# Designing a binder for a bacterial NAD(+) diphosphatase

The most distinctive feature of this site is a tyrosine on a target strand, its aromatic ring open to a partner. Around it lie a small apolar patch and, further out, a rim rich in charged and polar residues. The target is NAD(+) diphosphatase, a bacterial enzyme that cleaves NAD(H), and the binder is a three-helix miniprotein. Every structure and every binding outcome below is computed by a structure prediction model; none is measured.

Target sequence: MSAKYCHECRSKLTEKELENEGIIPFCPKCNQYRFPMYNVAVSMIVINKETNKILLVKQYGKPFYILVAGYVNRTEQLEHAVAREIKEETGMNVSSIKFNRTSFYEPSNVLMCNFTAFVENDSDFCVNEEIDDYSWFTYEDARKYIRENSLAAYFLNAYLDE

Starting binder sequence: NKDFDEEDLKELKRLLELMESVEEAKKNGKISEEKYEEKMSKLAEEFQVIRGHIYVALSRDDVSDERKQKIYEVFKKLWKIYTKFVMQLIQ

Backbone model:
């Protein structure tokens, strides 16, 4: 969902060549280039260090297991967003994180940044209202039960295949 | 238009009401998942169109702090619904 309309005057954007930048969305009414912008989100492979199991969750009323994820706030570092989302949704404190990889999700114009996040144990585990269901899986079962043909599965399998 | 923020606020409130109605219908089992996604995708596109105008209105010196606060409170609720919906599409 890239911008098709000017954010100032709501006129439909055209396209115009900008030297050394290529073809950029342009508002002829404002006489202004409107450079594309996008949002950033994080998704996390959450691992319990005591049990060596991965947390998968069900959200949004859907019957599929996915990863804990959320948007990064303006001015927020990615590693802070990882810890914050995990704390907000599960009550757990992250002890360490590792960056894995990214993927750009074109339909919603979002850069997804995937991390592995370690928690020492699950003694503080308490899901909030956004989590419909959850399970802690062995690595083998996480691969089996994560939503097939999904970005979550791509991130998990890429991590497990390393 | 110098009063664009007034029209923005009215449009924003209407969009919030529509999104909340669709969310409520889903929670009560009154629409299918497919219909939910169809309706929310259309509303999400409408929100993206007005989103930039709201950012501009919130940054203008000729919009009162009181008006900015009203716009922001409605925007916050929409942003929460919007990002939740988008995230469920991504994964």
């Amino acid at each position: 969902m890239s911008a098709k309309y000017c954010h100032e005057c709501r006129s439909k954007l055209t396209e115009k060549e900008l030297e050394n930048e290529g073809i950029i969305p342009f508002c002829p009414k404002c006489n202004q280039y409107r450079f594309p912008m996008y949002n950033v989100a994080v998704s996390m492979i959450v691992i319990n260090k005591e049990t060596n199991k991965i947390l998968l969750v069900k959200q949004y009323g859907k019957p599929f297991y996915i990863l804990v994820a959320g948007y990064v706030n303006r001015t927020e570092q990615l590693e802070h967003a990882v810890a914050r989302e995990i704390k907000e949704e599960t009550g757990m404190n992250v002890s360490s994180i590792k960056f894995n990889r990214t993927s750009f999700y074109e339909p919603s114009n979002v850069l997804m940044c995937n991390f592995t996040a370690f928690v020492e144990n699950d003694s503080d585990f308490c899901v909030n209202e956004e989590i419909d269901d959850y399970s802690w899986f062995t690595y083998e079962d996480a691969r089996k039960y994560i939503r097939e043909n999904s970005l979550a599965a791509y991130f998990l399998n890429a991590y497990l295949d390393e | 238009n110098k009063d664009f923020d007034e029209e923005d606020l009215k449009e924003l409130k209407r969009l919030l009401e529509l999104m909340e109605s669709v969310e409520e219908a889903k929670k009560n089992g009154k629409i299918s998942e497919e219909k939910y996604e169809e309706k929310m995708s259309k509303l999400a596109e409408e929100f993206q169109v007005i989103r930039g105008h709201i950012y501009v209105a919130l940054s203008r010196d000729d919009v009162s702090d009181e008006r900015k606060q009203k716009i922001y409170e409605v925007f916050k609720k929409l942003w929460k619904i919007y990002t939740k919906f988008v995230m469920q599409l991504i994964q």

The tyrosine is the target's Tyr71. In the starting model, binder helix 3 covers it with Trp79, Thr83, Val86 and Met87, while Ile90 packs on Tyr105, Val110 and Met112. Helix 1 offers Asp8 and Glu11 to the target's Arg10, and helix 2 places His53 against His7 and its neighbors. Each trial edits the template, the best design so far, which is replaced only when predicted binding improves.

## Trial 1: Glu11Leu, Val86Ser

Q: How does pairing Glu11Leu on helix 1 with Val86Ser on helix 3 look for binding?

A: Unremarkable, with predicted binding about unchanged; the template stays. Glu11 forms a salt bridge with the target's Arg10, and Leu11 has no steady contact. Val86 packs on Tyr71; Ser86 still does, and adds hydrogen bonds to Tyr71 and Ser108. The new polar contacts may offset the lost charge pair.

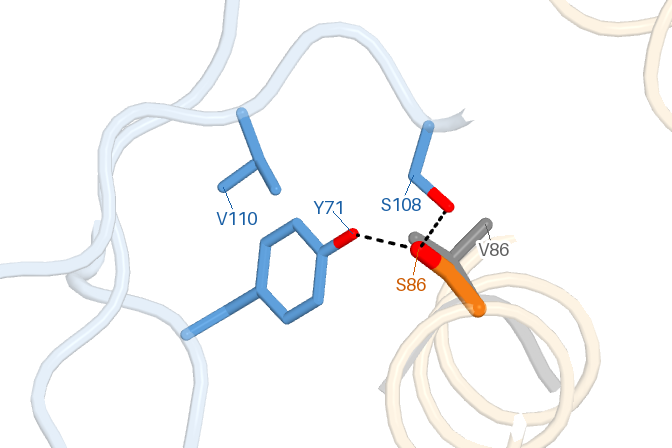
Val86Ser beside target residues Tyr71, Ser108 and Val110, with the old side chain gray, the new one orange and the target blue. Throughout, dashed lines are the polar contacts of just the one model drawn; the description keeps to bonds found in a majority of the models.

## Trial 2: Glu11Arg, Glu33Pro, Met87Glu

Q: What are Glu11Arg, Glu33Pro and Met87Glu likely to do to binding?

A: Likely diminish it, and by a large margin; the template stays. Before the edits, Glu11 pairs with Arg10, Glu33 packs on Lys62, and Met87 lies on Ala69, Gly70, Tyr71 and Met112. Afterwards the model cannot place the new side chains reliably. A charged Glu87 probably suits that mostly apolar patch poorly, but the trial cannot separate the three edits.

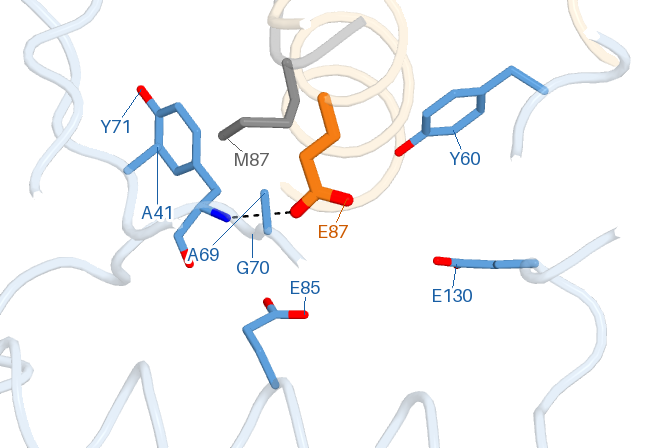
Met87Glu, with target residues including Ala69, Gly70, Tyr71 and Tyr60.

## Trial 3: Phe4Leu, Leu89Ile

Q: Are Phe4Leu, near the start of helix 1, and Leu89Ile, near the end of helix 3, harmful or helpful?

A: Neither, apparently: predicted binding is about the same, and the template stays. Leu4 packs on the target's Arg10 just as Phe4 does, so an aromatic ring seems unnecessary there. Leu89 contributes a hydrogen bond from its backbone to Tyr105; with Ile89 only slight contact with Tyr105 and Ser108 remains.

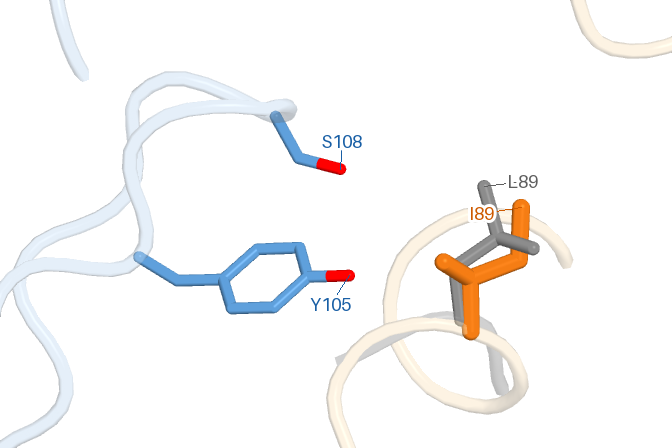
Leu89Ile beside target residues Tyr105 and Ser108.

## Trial 4: Gly52Ser, His53Glu, Gln91Leu

Q: How do Gly52Ser and His53Glu on helix 2, with Gln91Leu at the chain's end, look for binding?

A: Poor; predicted binding deteriorates sharply, and the template stays. His53 is a busy residue, bonding to the backbone of Cys6 and His7, and packing on His7, Glu8 and Arg10. Gln91 packs on Ile66 and bonds to the backbone of Leu67. Neither replacement is placed with confidence, nor is Ser52. Glu53 could meet repulsion from the target's Glu8, though the blame may lie with any of the edits.

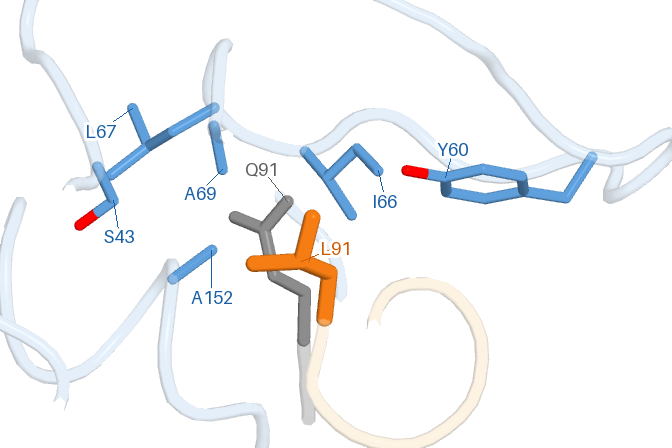
Gln91Leu, with target residues including Ile66, Leu67, Ala69 and Ala152.

## Trial 5: Glu45Ala, Gln88Asp

Q: What are Glu45Ala on helix 2 and Gln88Asp on helix 3 likely to do to binding?

A: Likely diminish it; the template stays. Glu45 has no steady contact to lose, whereas Gln88 packs on the target's Tyr60 and hydrogen-bonds to Lys62. The model is unsure where either new side chain goes. Asp is shorter than Gln, so it may reach Tyr60 less well.

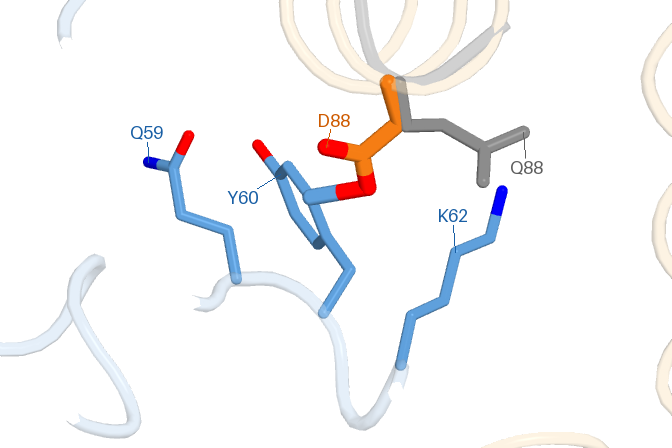
Gln88Asp beside target residues Gln59, Tyr60 and Lys62.

## Trial 6: Phe4Leu, Arg51Gln, His53Met

Q: Are Phe4Leu on helix 1 and Arg51Gln and His53Met on helix 2 harmful or helpful together?

A: Helpful, apparently: predicted binding improves, and all three edits enter the template. Gln51 keeps the hydrogen bond to Asn39 that Arg51 makes. Met53 gives up the hydrogen bonds of His53 but still packs on His7 and Arg10, while Leu4 now only grazes Glu8. Trp79, unedited, gains packing on Asn39. Flexible, apolar Met may suit the His7 and Arg10 surface, but no trial isolates it from its companions.

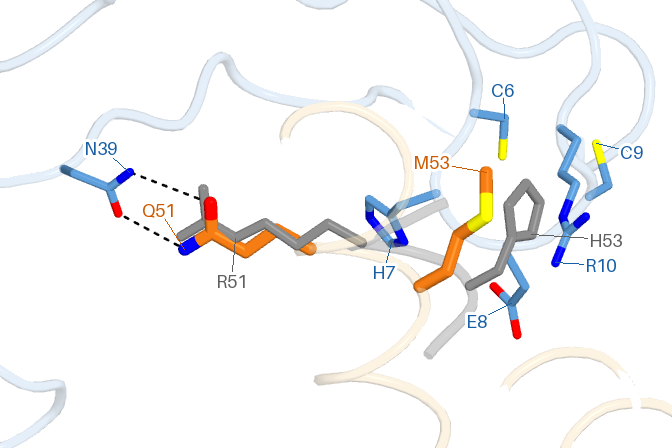
His53Met and Arg51Gln, with target residues including His7, Arg10 and Asn39.

## Trial 7: Met53Gln, Trp79Tyr, Thr83Val

Q: How do Met53Gln on helix 2 and Trp79Tyr and Thr83Val on helix 3 look for binding?

A: Poor; predicted binding deteriorates, and the template stays. Gln53 packs on His7 and Arg10 as Met53 does, and Val83 packs on Tyr71 as Thr83 does. The larger change is at 79: Trp packs on Asn39 and Tyr71 and bonds to Asn73, while Tyr touches the first two only lightly. Gln51 also loses its bond to Asn39. The smaller ring of Tyr79 is a plausible cause, not a proven one.

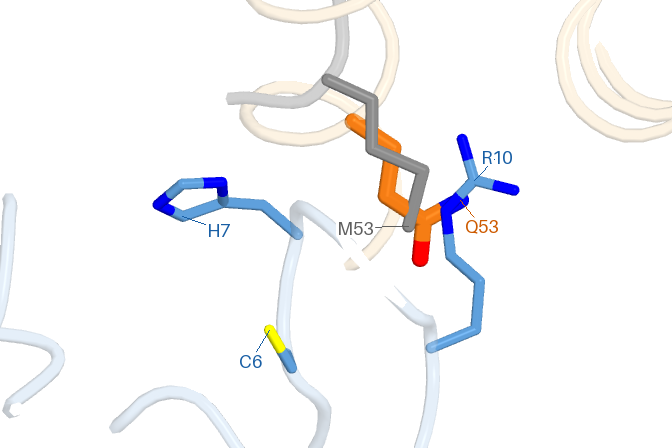
Met53Gln beside target residues Cys6, His7 and Arg10.

## Trial 8: Glu11Asp, Tyr55Asn, Met87Ala

Q: What are Glu11Asp, Tyr55Asn and Met87Ala likely to do to binding?

A: Likely diminish it, again by a large margin; the template stays. In the template Glu11 only brushes Arg10, Tyr55 packs on Arg74, and Met87 covers Tyr60, Ala69, Gly70, Tyr71 and Met112. No replacement is placed reliably. Ala87 is much smaller than Met and probably leaves part of that patch uncovered, though losing Tyr55 could matter too.

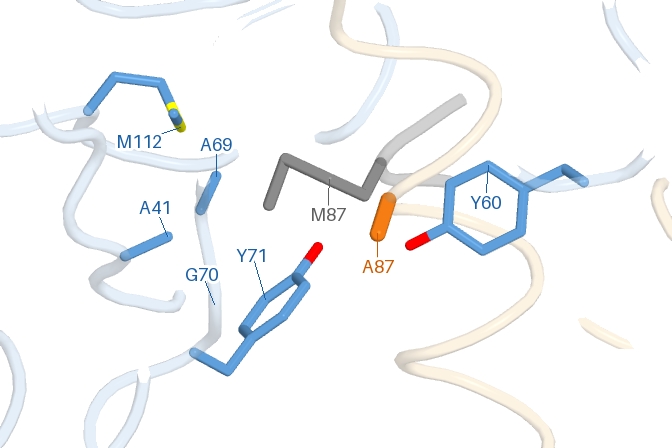
Met87Ala, with target residues including Tyr60, Ala69, Tyr71 and Met112.

## Trial 9: Asp8Tyr, Gln51Glu, Lys80Phe

Q: Are Asp8Tyr on helix 1, Gln51Glu on helix 2 and Lys80Phe on helix 3 harmful or helpful?

A: Neither, apparently; predicted binding holds about level, and the template stays. Asp8 gives up a salt bridge with Arg10, leaving Tyr8 in faint contact with Glu8 and Arg10. Glu51 still hydrogen-bonds to Asn39, and position 80 merely grazes Glu130 either way. The contacts do not show why losing the salt bridge costs so little.

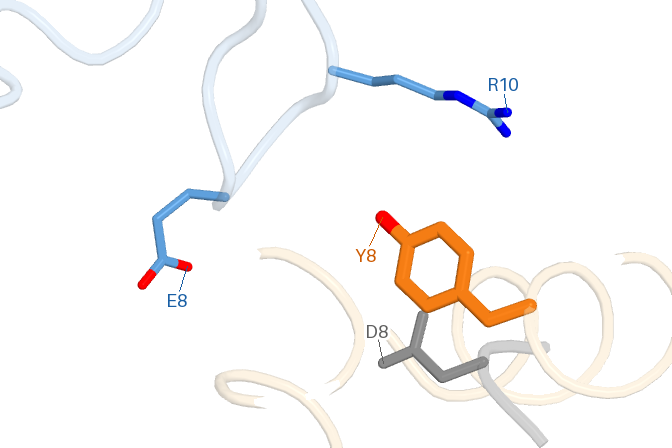
Asp8Tyr beside target residues Glu8 and Arg10.

## Trial 10: Arg60Lys, Lys84Arg, Val86Thr

Q: How do Arg60Lys in the loop after helix 2, and Lys84Arg and Val86Thr on helix 3, look for binding?

A: Promising: predicted binding improves, and the three edits join the template. Position 60 has no steady contact before or after, and Arg84 touches Tyr60 less than Lys84 does. Thr86 hydrogen-bonds to Tyr71 and packs on Ser108, where Val86 only packs on Tyr71. Ile90 gains packing on Tyr71 and Ser108, though Glu33 loses Lys62. Thr's mix of methyl and hydroxyl may suit this spot, but the gain belongs to the set.

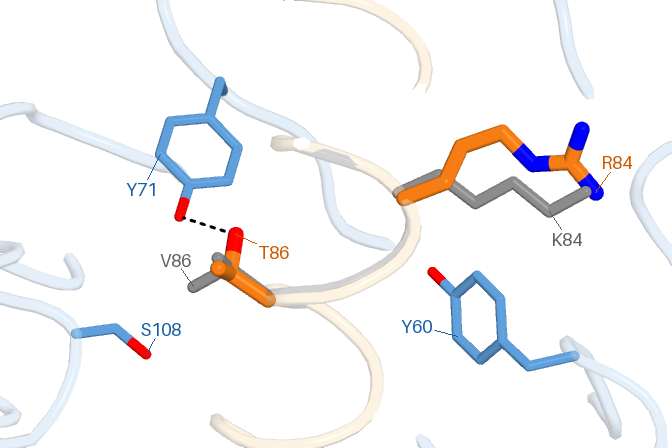
Val86Thr and Lys84Arg beside target residues Tyr60, Tyr71 and Ser108.

## Trial 11: Val49Trp, Gly52His, Gln91Phe

Q: What are Val49Trp and Gly52His on helix 2, with Gln91Phe at the end, likely to do to binding?

A: Likely nothing much; the template stays. Trp49 packs on Tyr5 as Val49 does, and His52 packs on Met37. Phe91 spreads over Ser43, Ile66, Leu67, Ala69, Met112, Leu151 and Ala152, but loses the side-chain bond to Leu67's backbone. Elsewhere, Glu11 loses its salt bridge with Arg10. Such losses may cancel the added apolar contact.

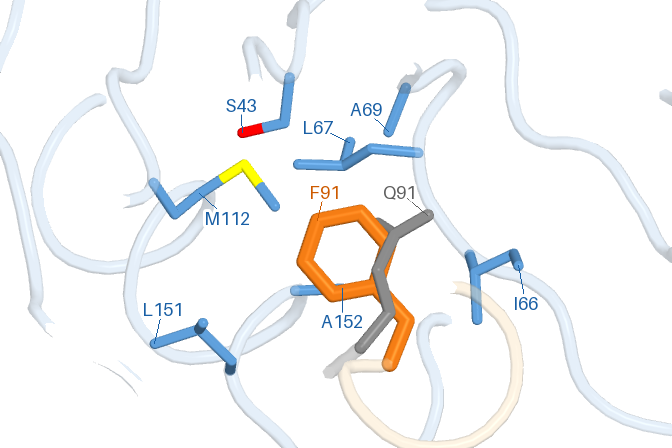
Gln91Phe, with target residues including Ile66, Leu67, Met112 and Leu151.

## Trial 12: Met53His, Thr86Lys, Gln88Ile

Q: Are Met53His on helix 2 and Thr86Lys and Gln88Ile on helix 3 harmful or helpful?

A: Harmful, apparently: predicted binding worsens, and the template stays. His53 recovers hydrogen bonds to the backbone of His7 and Glu8 and still packs on His7 and Arg10. Lys86 packs on Tyr71 and Ser108 but drops Thr86's hydrogen bond to Tyr71. Ile88 packs on Tyr60, as Gln88 does. Met87 loses Met112. These contacts do not settle which edit does the damage.

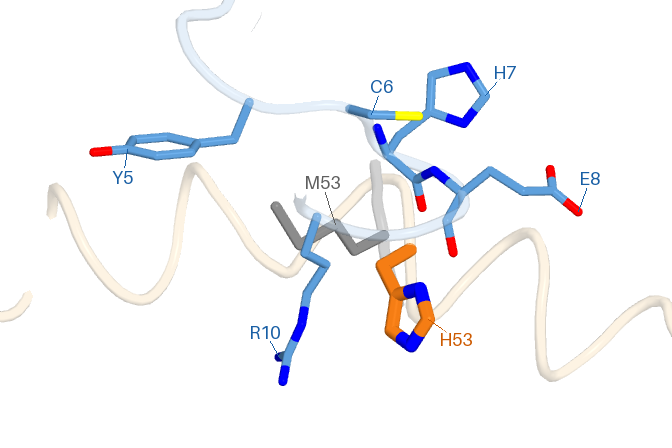
Met53His, with target residues including His7, Glu8 and Arg10.

## Trial 13: Ser32Asn, Val56Thr, Arg84Lys

Q: How do Ser32Asn between helices 1 and 2, Val56Thr on helix 2 and Arg84Lys on helix 3 look for binding?

A: Unremarkable, with predicted binding about unchanged; the template stays. Position 32 has no steady contact either way. Val56 packs on His7, whereas Thr56 hydrogen-bonds to His7 and packs on Glu8. Lys84 packs on Tyr60 again, and Glu33 regains Lys62. The extra contacts bring no visible gain, and the model gives no clear reason.

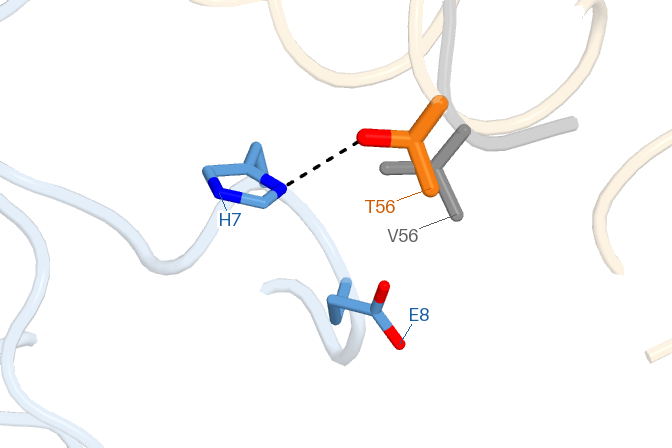
Val56Thr beside target residues His7 and Glu8.

## Trial 14: Asp5Ala, Val56Thr, Thr83Lys

Q: What are Asp5Ala on helix 1, Val56Thr on helix 2 and Thr83Lys on helix 3 likely to do to binding?

A: Likely enhance it; all three edits enter the template. Position 5 has no steady contact before or after. Thr56 hydrogen-bonds to His7 and packs on His7 and Glu8, and Lys83 packs on Tyr71 as Thr83 does. Elsewhere, Lys60 forms a salt bridge with Glu8, Glu33 packs on Lys62 and Met53 reaches Tyr5, while Glu11 loses Arg10 and Ile90 loses Tyr71. Since Thr56 brought no gain in its previous company, it cannot be given the credit alone.

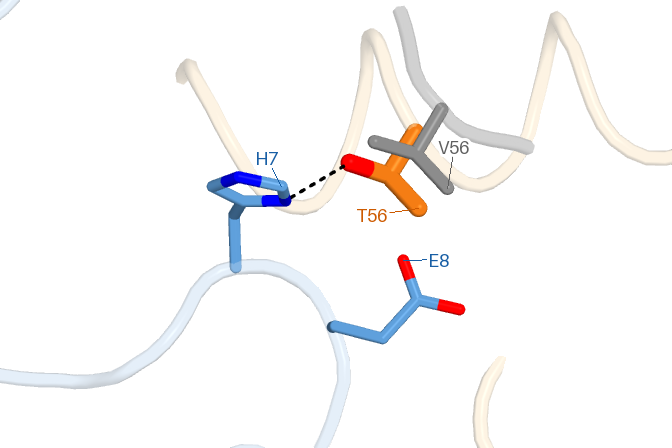
Val56Thr beside target residues His7 and Glu8, in the template of this trial.

## Trial 15: Ser59Glu, Lys76Glu

Q: Are Ser59Glu, at the end of helix 2, and Lys76Glu on helix 3 harmful or helpful?

A: Helpful, apparently: predicted binding improves, and both edits enter the template. Ser59 has no steady contact; Glu59 just reaches Arg74, where opposite charges may help a little. Position 76 touches nothing steadily in either form. Glu33 loses Lys62 and Met87 loses Met112, so the contacts explain the gain only in part.

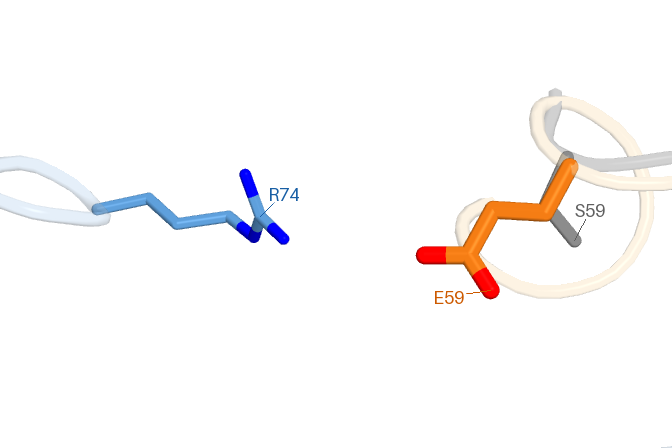
Ser59Glu beside target residue Arg74.

## The final design

The template after trial 15 is the best design overall, with predicted binding far better than the start's.

Final binder sequence: NKDLAEEDLKELKRLLELMESVEEAKKNGKISEEKYEEKMSKLAEEFQVIQGMIYTALEKDDVSDERKQKIYEVFEKLWKIYKRFTMQLIQ

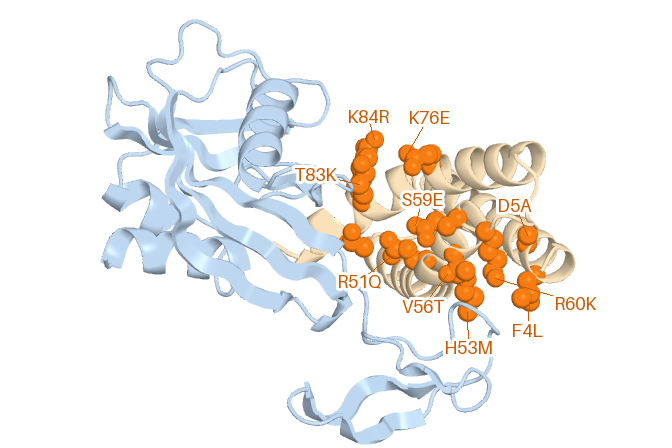
The whole final complex, target pale blue and binder pale orange, with side chains that differ from the start as orange spheres.

## What this target wants from a binder

The predictions favor a helix 3 that covers Tyr71 and the apolar patch beside it. Position 87 wants a long apolar side chain: Met stays, and both sets containing a replacement, Glu or Ala, fare far worse. Position 79 appears to want the broad ring of Trp, and 90 keeps Ile against Tyr105, Ser108, Val110 and Met112. At 86, Thr is favored for combining packing with a hydrogen bond to Tyr71; Ser is neutral in its set, and Lys sits in a losing one. Gln88 is best left alone, since the sets with Asp and Ile both lose.

On helix 2, position 53 favors Met over His, Gln or Glu, always judged in company. Gln51 serves Asn39, and Thr56 is at least tolerated beside His7.

The charged rim asks for complementary partners: acids near Arg10, Lys62 and Arg74, and a base such as Lys60 near Glu8. Single rim contacts look negotiable, as the neutral set with Asp8Tyr suggests. What to avoid, on these predictions, is charge or a small side chain at 87, and trusting a longer contact list by itself: Phe91 gains many neighbors without a predicted benefit.